Shaping a minibinder against a PqqD family protein

The starting design is a 94-residue minibinder that rests two helices against the strands of its target, a PqqD family protein from Lactobacillales. Nothing here is measured in a laboratory: structures and outcomes alike are computed predictions.

Target: MFELLLDTEFLTFSDQAVLVKEGYIFEINETGEEIIRMIIKGNDIDDIKLYLFEKFNVVDKHELDNDVDNFVEFLLKNELARRVL

Starting binder: PPAEGERLFVPVAAIAPDDDDPRGVVYEFPAPFDDVVEGLARRMRRLARRLWDVVEQRRRGEGDPAAVEAEIADLLERIFDTKDEILAELARSQ

Predicted structure:
């Protein structure tokens, strides 16, 4: 599964959210904020996909799965999160 | 004009890479354009460095927690205001 690295800060301000690390600021949208909150709670990626599929009444599950996979890849690529067993 | 969410394409996903910026690179600005944008970019970098220092302070439990949280909120407000100024200036230069 995944966890945020210790030095990755998740911050919210008004209706906006960011991830902060080493002076970089990554703005994330509402869906990304939801994914981050679920990662922090310890949910695995399959739980996140199922939750988003049901919560947002998604029509195209393959598109949802791809979008979640891309966001997680973004987190890993930018060293904001790491894979855990 | 496309909304910010449209540039972050993915209908349910987080920050999808918009069609040109997968990391939210808006905080790592392109090469210098004019003095106004360069000045705003310097301000953005100062704010980002300060924000990082304050979030590290919070992580270590240092300082007054209420003051630390207030400074983080103030820095975020200034950062988003500065982002809006940069975007407005870039739009005028087109």
């Amino acid at each position: 599964m995944f966890e945020l690295l210790l030095d990755t800060e998740f911050l919210t301000f008004s209706d906006q959210a960011v991830l902060v690390k080493e002076g970089y600021i990554f703005e994330i949208n509402e869906t990304g904020e939801e994914i981050i909150r679920m990662i922090i709670k310890g949910n695995d990626i399959d739980d996140i996909k199922l939750y988003l599929f049901e919560k947002f009444n998604v029509v195209d599950k393959h598109e949802l799965d791809n979008d979640v996979d891309n966001f997680v890849e973004f987190l890993l690529k930018n060293e904001l999160a790491r894979r855990v067993l | 004009p496309p909304a910010e969410g449209e540039r972050l394409f993915v209908p349910v996903a987080a920050i999808a890479p918009d069609d040109d910026d997968p990391r939210g690179v808006v905080y790592e600005f392109p090469a210098p354009f004019d003095d106004v944008v360069e000045g705003l970019a310097r301000r953005m970098r100062r704010l980002a460095r300060r924000l990082w220092d304050v979030v590290e302070q919070r992580r270590r439990g240092e300082g007054d927690p209420a003051a630390v949280e207030a400074e983080i909120a103030d820095l975020l407000e200034r950062i988003f205001d500065t982002k809006d100024e940069i975007l407005a200036e870039l739009a005028r230069s087109q």

From the binder's first helix, Ala48 and Leu51 lie against target Ile25, Trp52 covers target Asp7 and Val20 through Gly23, and Arg58 and Arg59 pair with target Glu9. From the second, Ile72 and Leu76 meet target Leu11, Phe80 sits among target Phe13, Gln16, Val18 and Glu27, and Lys83 pairs with that glutamate. Each step swaps binder residues in the incumbent, the best design so far.

What does Leu76Tyr do in the second helix?

Result: It is predicted to bind far worse. Leucine fits against target Leu11 and Phe13, whereas the tyrosine variant finds no reliable placement. A larger ring with a polar tip probably crowds this greasy patch.

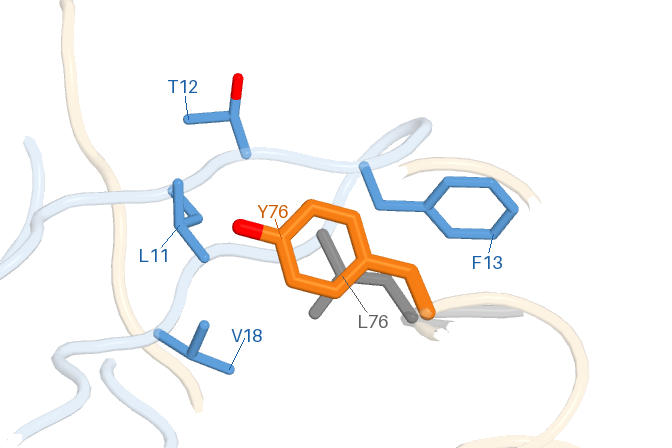
Leu76Tyr laid onto the earlier pose, with the old side chain gray, the new one orange and target Leu11, Thr12, Phe13 and Val18 blue. Dashes in these pictures mark polar contacts in a single prediction; the text follows the consensus of the predictions, so the two can differ.

How does Ala13Val fare in the binder's first strand?

Result: The swap is predicted to be tolerated, without benefit. Alanine has no lasting contact, and valine only grazes target Ile25, Phe26 and Glu27, apparently burying too little to matter.

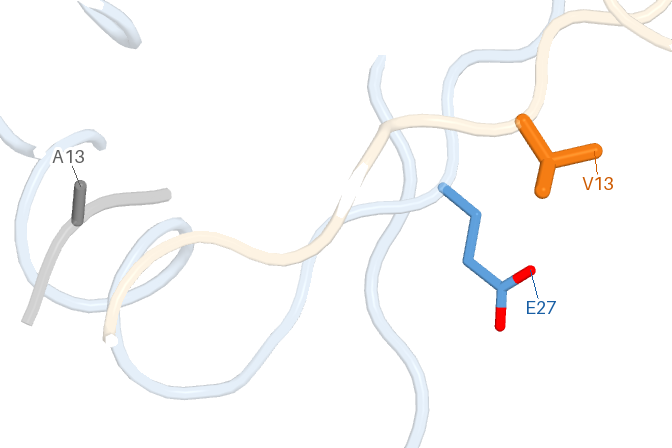
Ala13Val beside target Glu27.

What about Ala13Arg at the same position?

Result: Predicted binding is essentially unchanged. Arginine adds a salt bridge and a backbone hydrogen bond to target Glu27. Competition from water may limit what the charge pair is worth.

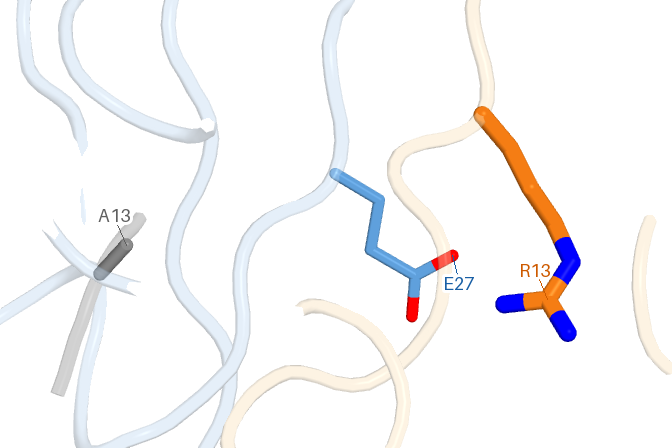
Ala13Arg beside target Glu27.

What follows from Ser93Gln, at the end of the second helix?

Result: The predicted effect is neutral. Neither residue engages the target, and although binder Leu8 now meets target Asp67, the starting design remains the incumbent.

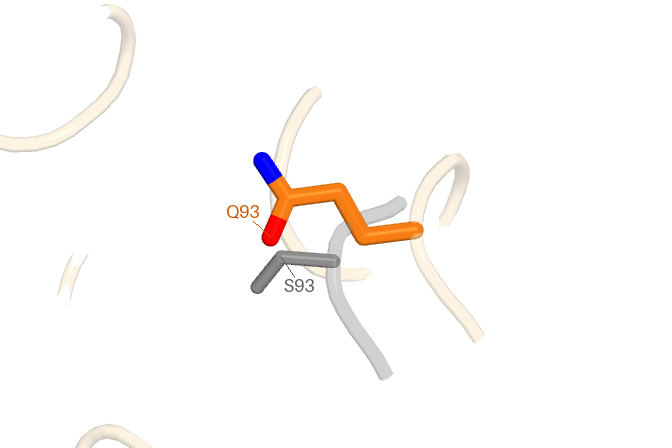
Ser93Gln, with no target residue close enough to draw.

How does Leu8Ile play out in the N-terminal loop?

Result: The modelled interface holds level. Leucine skims target Asn29, while isoleucine settles against target Thr31 and Asp67, and binder Arg7 gains a hydrogen bond to that asparagine. Extra contacts need not mean a better design.

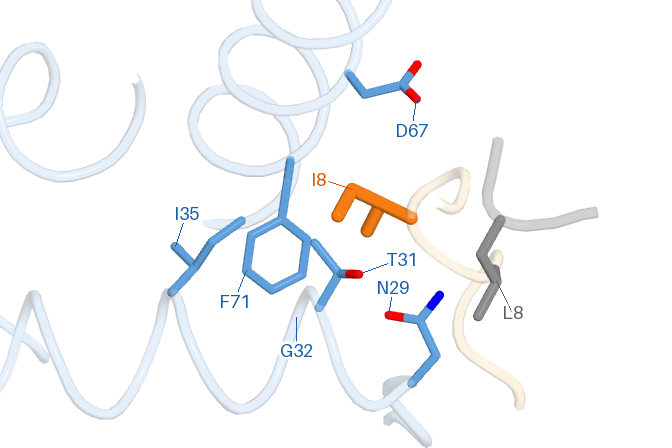
Leu8Ile among target Asn29, Thr31, Ile35, Asp67 and Phe71.

What happens when Ala3Leu, Ala14Leu, Asp18Pro and Val26Ala arrive together?

Result: The design is predicted to bind better and becomes the incumbent. The pose shifts, and positions that were idle engage: Leu3 lies against target Thr31 and Phe56, while Leu14 packs against target Ile25 and pairs with its backbone. Binder Arg7 also gains a salt bridge to target Glu63. Positions 18 and 26 stay clear of the target. The leucines plausibly bury more nonpolar surface, but no single swap can take the credit.

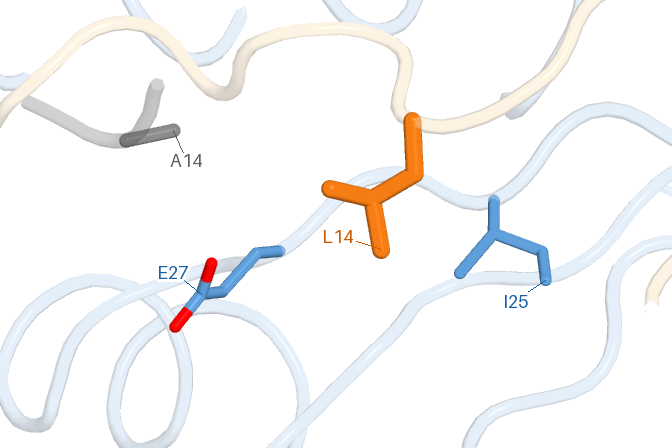
Ala14Leu beside target Ile25 and Glu27.

Where does Ala16Arg, in the first strand, lead?

Result: It is expected to reduce affinity. Alanine tucks against target Tyr24, but arginine only brushes that ring and target Gly23, and binder Arg7 loses target Glu63. A long, charged side chain seems ill suited to this close approach.

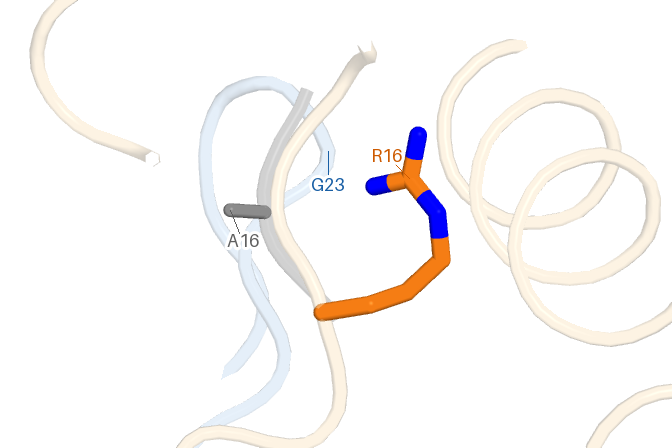
Ala16Arg near target Gly23.

What do Pro1Lys, Ala13Glu, Ala48Asp and Phe80Leu do as a group?

Result: The modelled interface deteriorates severely, leaving no dependable pose. In the incumbent, Pro1 grazes target Phe56, Ala13 rests on target Phe26, Ala48 on target Ile25, and Phe80 on the patch around target Val18. Putting acids against hydrophobic residues and shrinking an aromatic side chain could each hurt, but their effects cannot be separated.

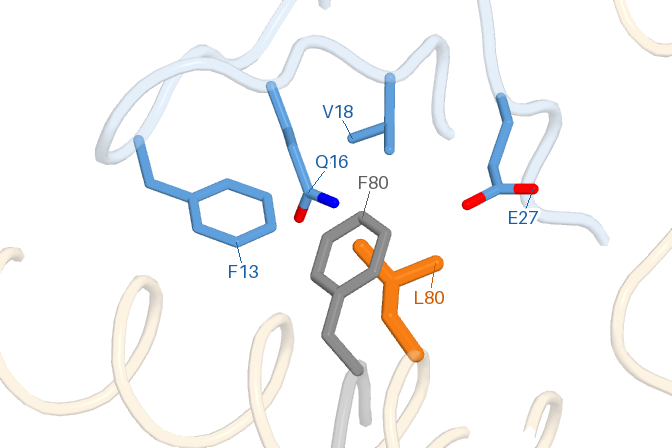
Phe80Leu with target Phe13, Gln16, Val18 and Glu27.

What does Phe9Arg change in the N-terminal loop?

Result: Predicted affinity stays about the same. Both residues merely skim target Asn29, so in this pose there seems little to lose or gain.

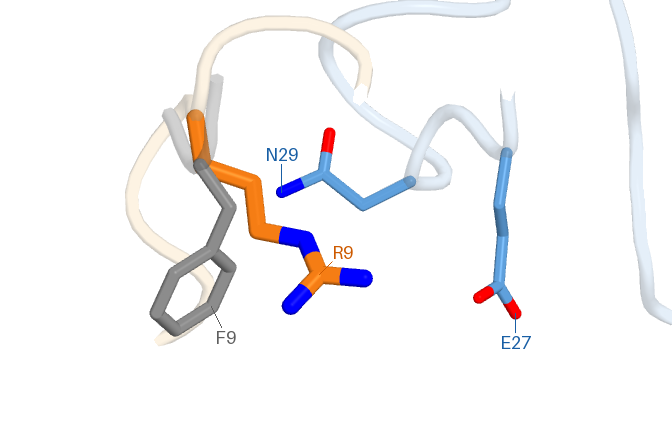
Phe9Arg near target Glu27 and Asn29.

How do Pro11Phe, Ala16Val, Trp52Asn and Ala73Trp fare together?

Result: The predicted effect is negative. As the pose shifts, position 11 trades target Phe26, Ile28, Phe71 and Phe74 for hydrogen bonds with target Asn29. Asn52 holds only target Gly23, giving up the tryptophan's broad coverage, and binder Arg59 loses target Glu9. Val16 pairs with the backbone of target Ile25 and Trp73 reaches target Phe13, yet the gains apparently fall short of the losses.

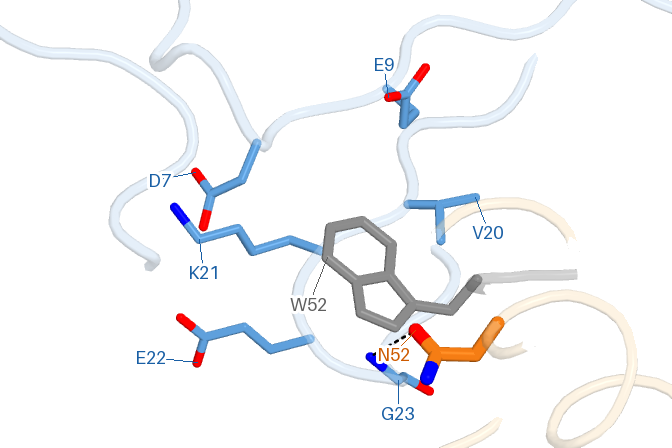
Trp52Asn with target Asp7, Glu9 and Val20 through Gly23.

What comes of Asp21Glu, in the loop after the first strand?

Result: The swap is predicted to be tolerated, though no better. Aspartate hydrogen bonds to target Tyr24 and leans on it, while the longer glutamate hardly reaches it. That contact appears dispensable.

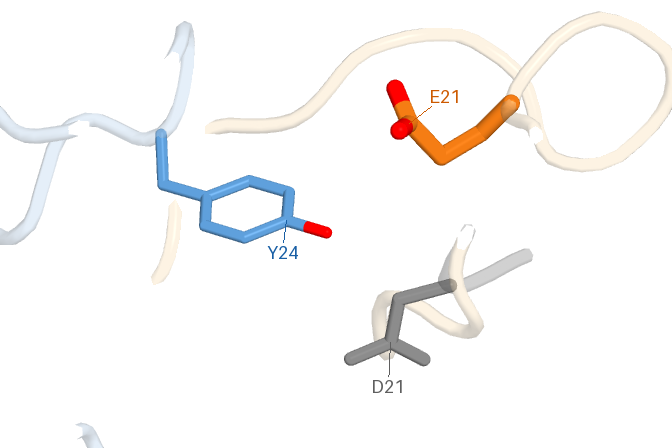
Asp21Glu beside target Tyr24.

And Glu77Asp, in the second helix?

Result: Predicted binding hardly moves. The shorter acid largely lets go of target Phe13. Binder Arg7 and Leu51 lose target Glu63 and Leu11 respectively, while binder Leu8 gains target Leu64. The glutamate's reach seems unimportant.

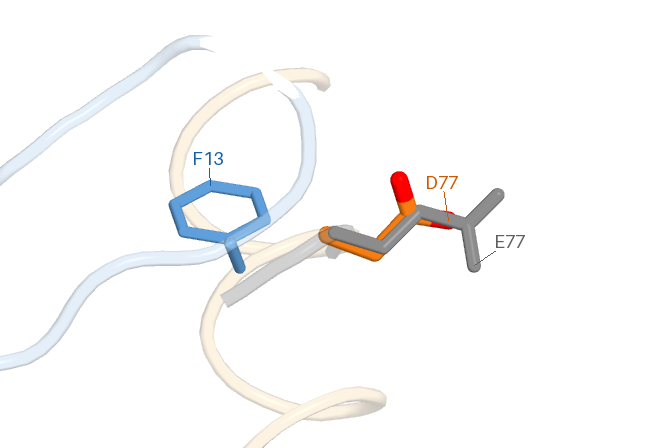
Glu77Asp beside target Phe13.

What does Pro1Ser do at the N-terminus?

Result: It is expected to enhance affinity, giving a new incumbent. Proline grazes target Phe56 and serine holds no lasting contact, so local packing does not explain this. The pose shifts, however, bringing binder Val12 onto target Phe26, Ile28 and Phe71 as binder Pro11 leaves target Phe74. A more flexible tip may let the loop reseat.

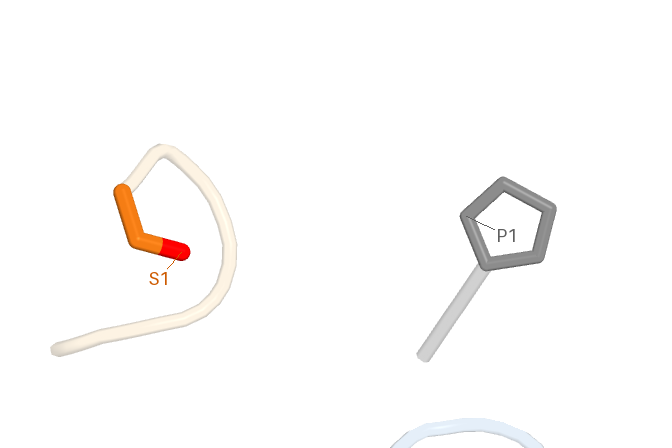
Pro1Ser, with no target residue close enough to draw.

How does Leu8Asn fare in that loop?

Result: The modelled interface improves, and the swap is carried forward. Leucine makes only glancing contact with target Thr31, Phe56, Leu64 and Asp67, and asparagine just brushes the aspartate. Binder Val10 now packs against target Asp67, while binder Arg7 loses its salt bridge there. Perhaps a polar residue suits this loosely held position and lets its neighbors settle.

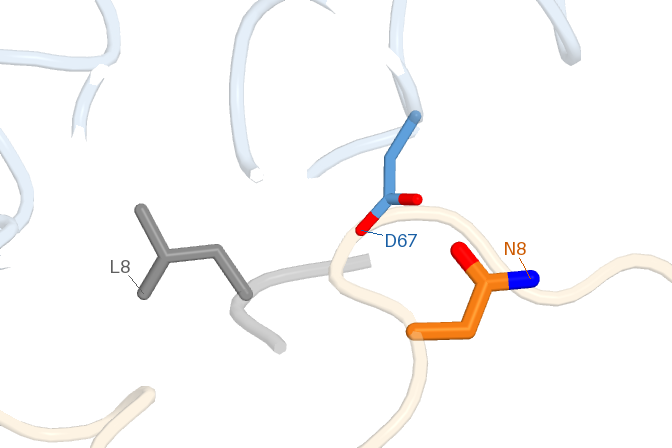
Leu8Asn beside target Asp67.

What does Pro11Phe do on its own?

Result: It is predicted to be highly damaging. Both residues lie against target Asn29, and phenylalanine even adds backbone hydrogen bonds, while binder Pro17 loses target Tyr24. These contacts hardly explain so large a drop; proline's rigid ring may hold the loop in a useful shape.

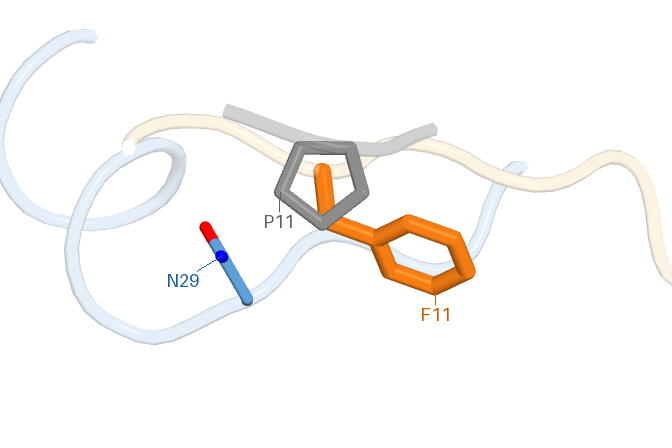
Pro11Phe beside target Asn29.

What happens with Phe9Tyr, Val12Thr, Glu77Tyr and Phe80Trp combined?

Result: The design is predicted to bind much worse. In the incumbent, Phe9 now nestles among target Val58, Glu63, Leu64 and Asp67; of this packing, tyrosine keeps only the aspartate. Thr12 abandons the valine's hydrophobic partners, target Phe26, Ile28, Phe71 and Phe74. Tyr77 leaves target Phe13, which Trp80 picks up, and binder Ala16 loses its backbone pairing with target Ile25. Adding hydroxyls at packed sites is a plausible cause, though no swap is isolated.

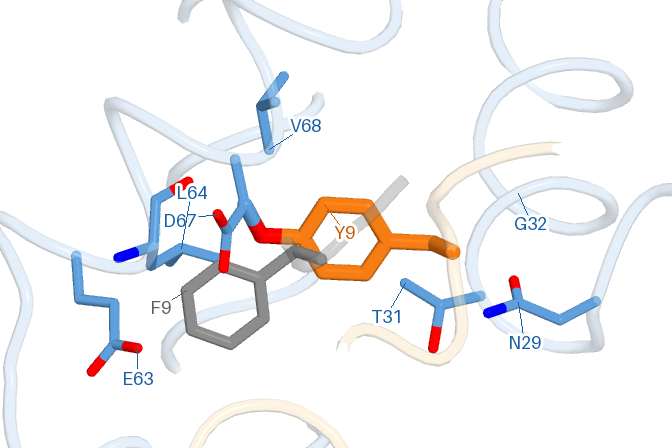
Phe9Tyr with target Asn29, Thr31, Glu63, Leu64 and Asp67.

What about Phe9Ser alone?

Result: The predicted effect is strongly negative. Serine only grazes target Asp67 and Phe71, losing the ring's packing and the backbone hydrogen bonds to target Asn29, Thr31 and Asp67. Binder Val12 also slips off target Phe26 and Ile28. Arginine was tolerated here when position 9 was scarcely engaged, which suggests that the ring matters once the loop has reseated.

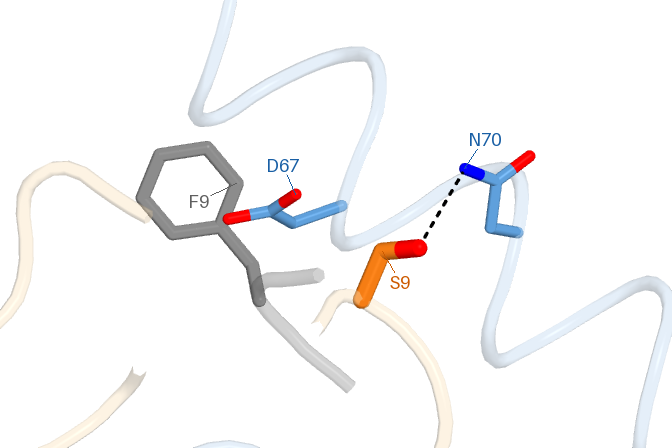
Phe9Ser near target Asp67 and Asn70.

The best design overall carries Pro1Ser, Ala3Leu, Leu8Asn, Ala14Leu, Asp18Pro and Val26Ala. It has a confidently modelled interface and is predicted to bind far better than the start.

Final binder: SPLEGERNFVPVALIAPPDDDPRGVAYEFPAPFDDVVEGLARRMRRLARRLWDVVEQRRRGEGDPAAVEAEIADLLERIFDTKDEILAELARSQ

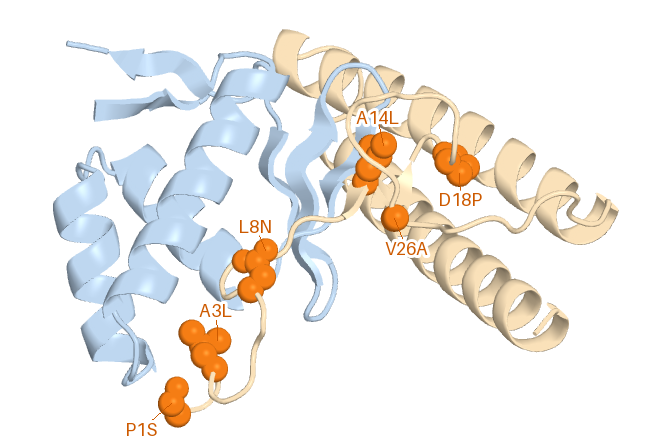
The final complex, target pale blue and binder pale orange, with side chains that differ from the start as orange spheres.

What, then, does this target want? The predictions favor a binder that grips both its strands and its helices. On the strands, they favor binder Leu76 against target Leu11 and Phe13. Small Ala48, aromatic Trp52 and Phe80, and basic Arg58, Arg59 and Lys83 opposite target Glu9 and Glu27 complete that face, though none is tested alone. Binder residues 13, 15 and 16 pair through their backbones with target Glu27 and Ile25.

Toward the helices, the predictions favor a ring at binder position 9, proline at 11, and nonpolar valines at 10 and 12 against the surface around target Phe71, with small polar residues at 1 and 8. They disfavor tyrosine at 76, arginine at 16, phenylalanine at 11 and serine at 9, and give no reward for merely adding a contact or salt bridge at the margin.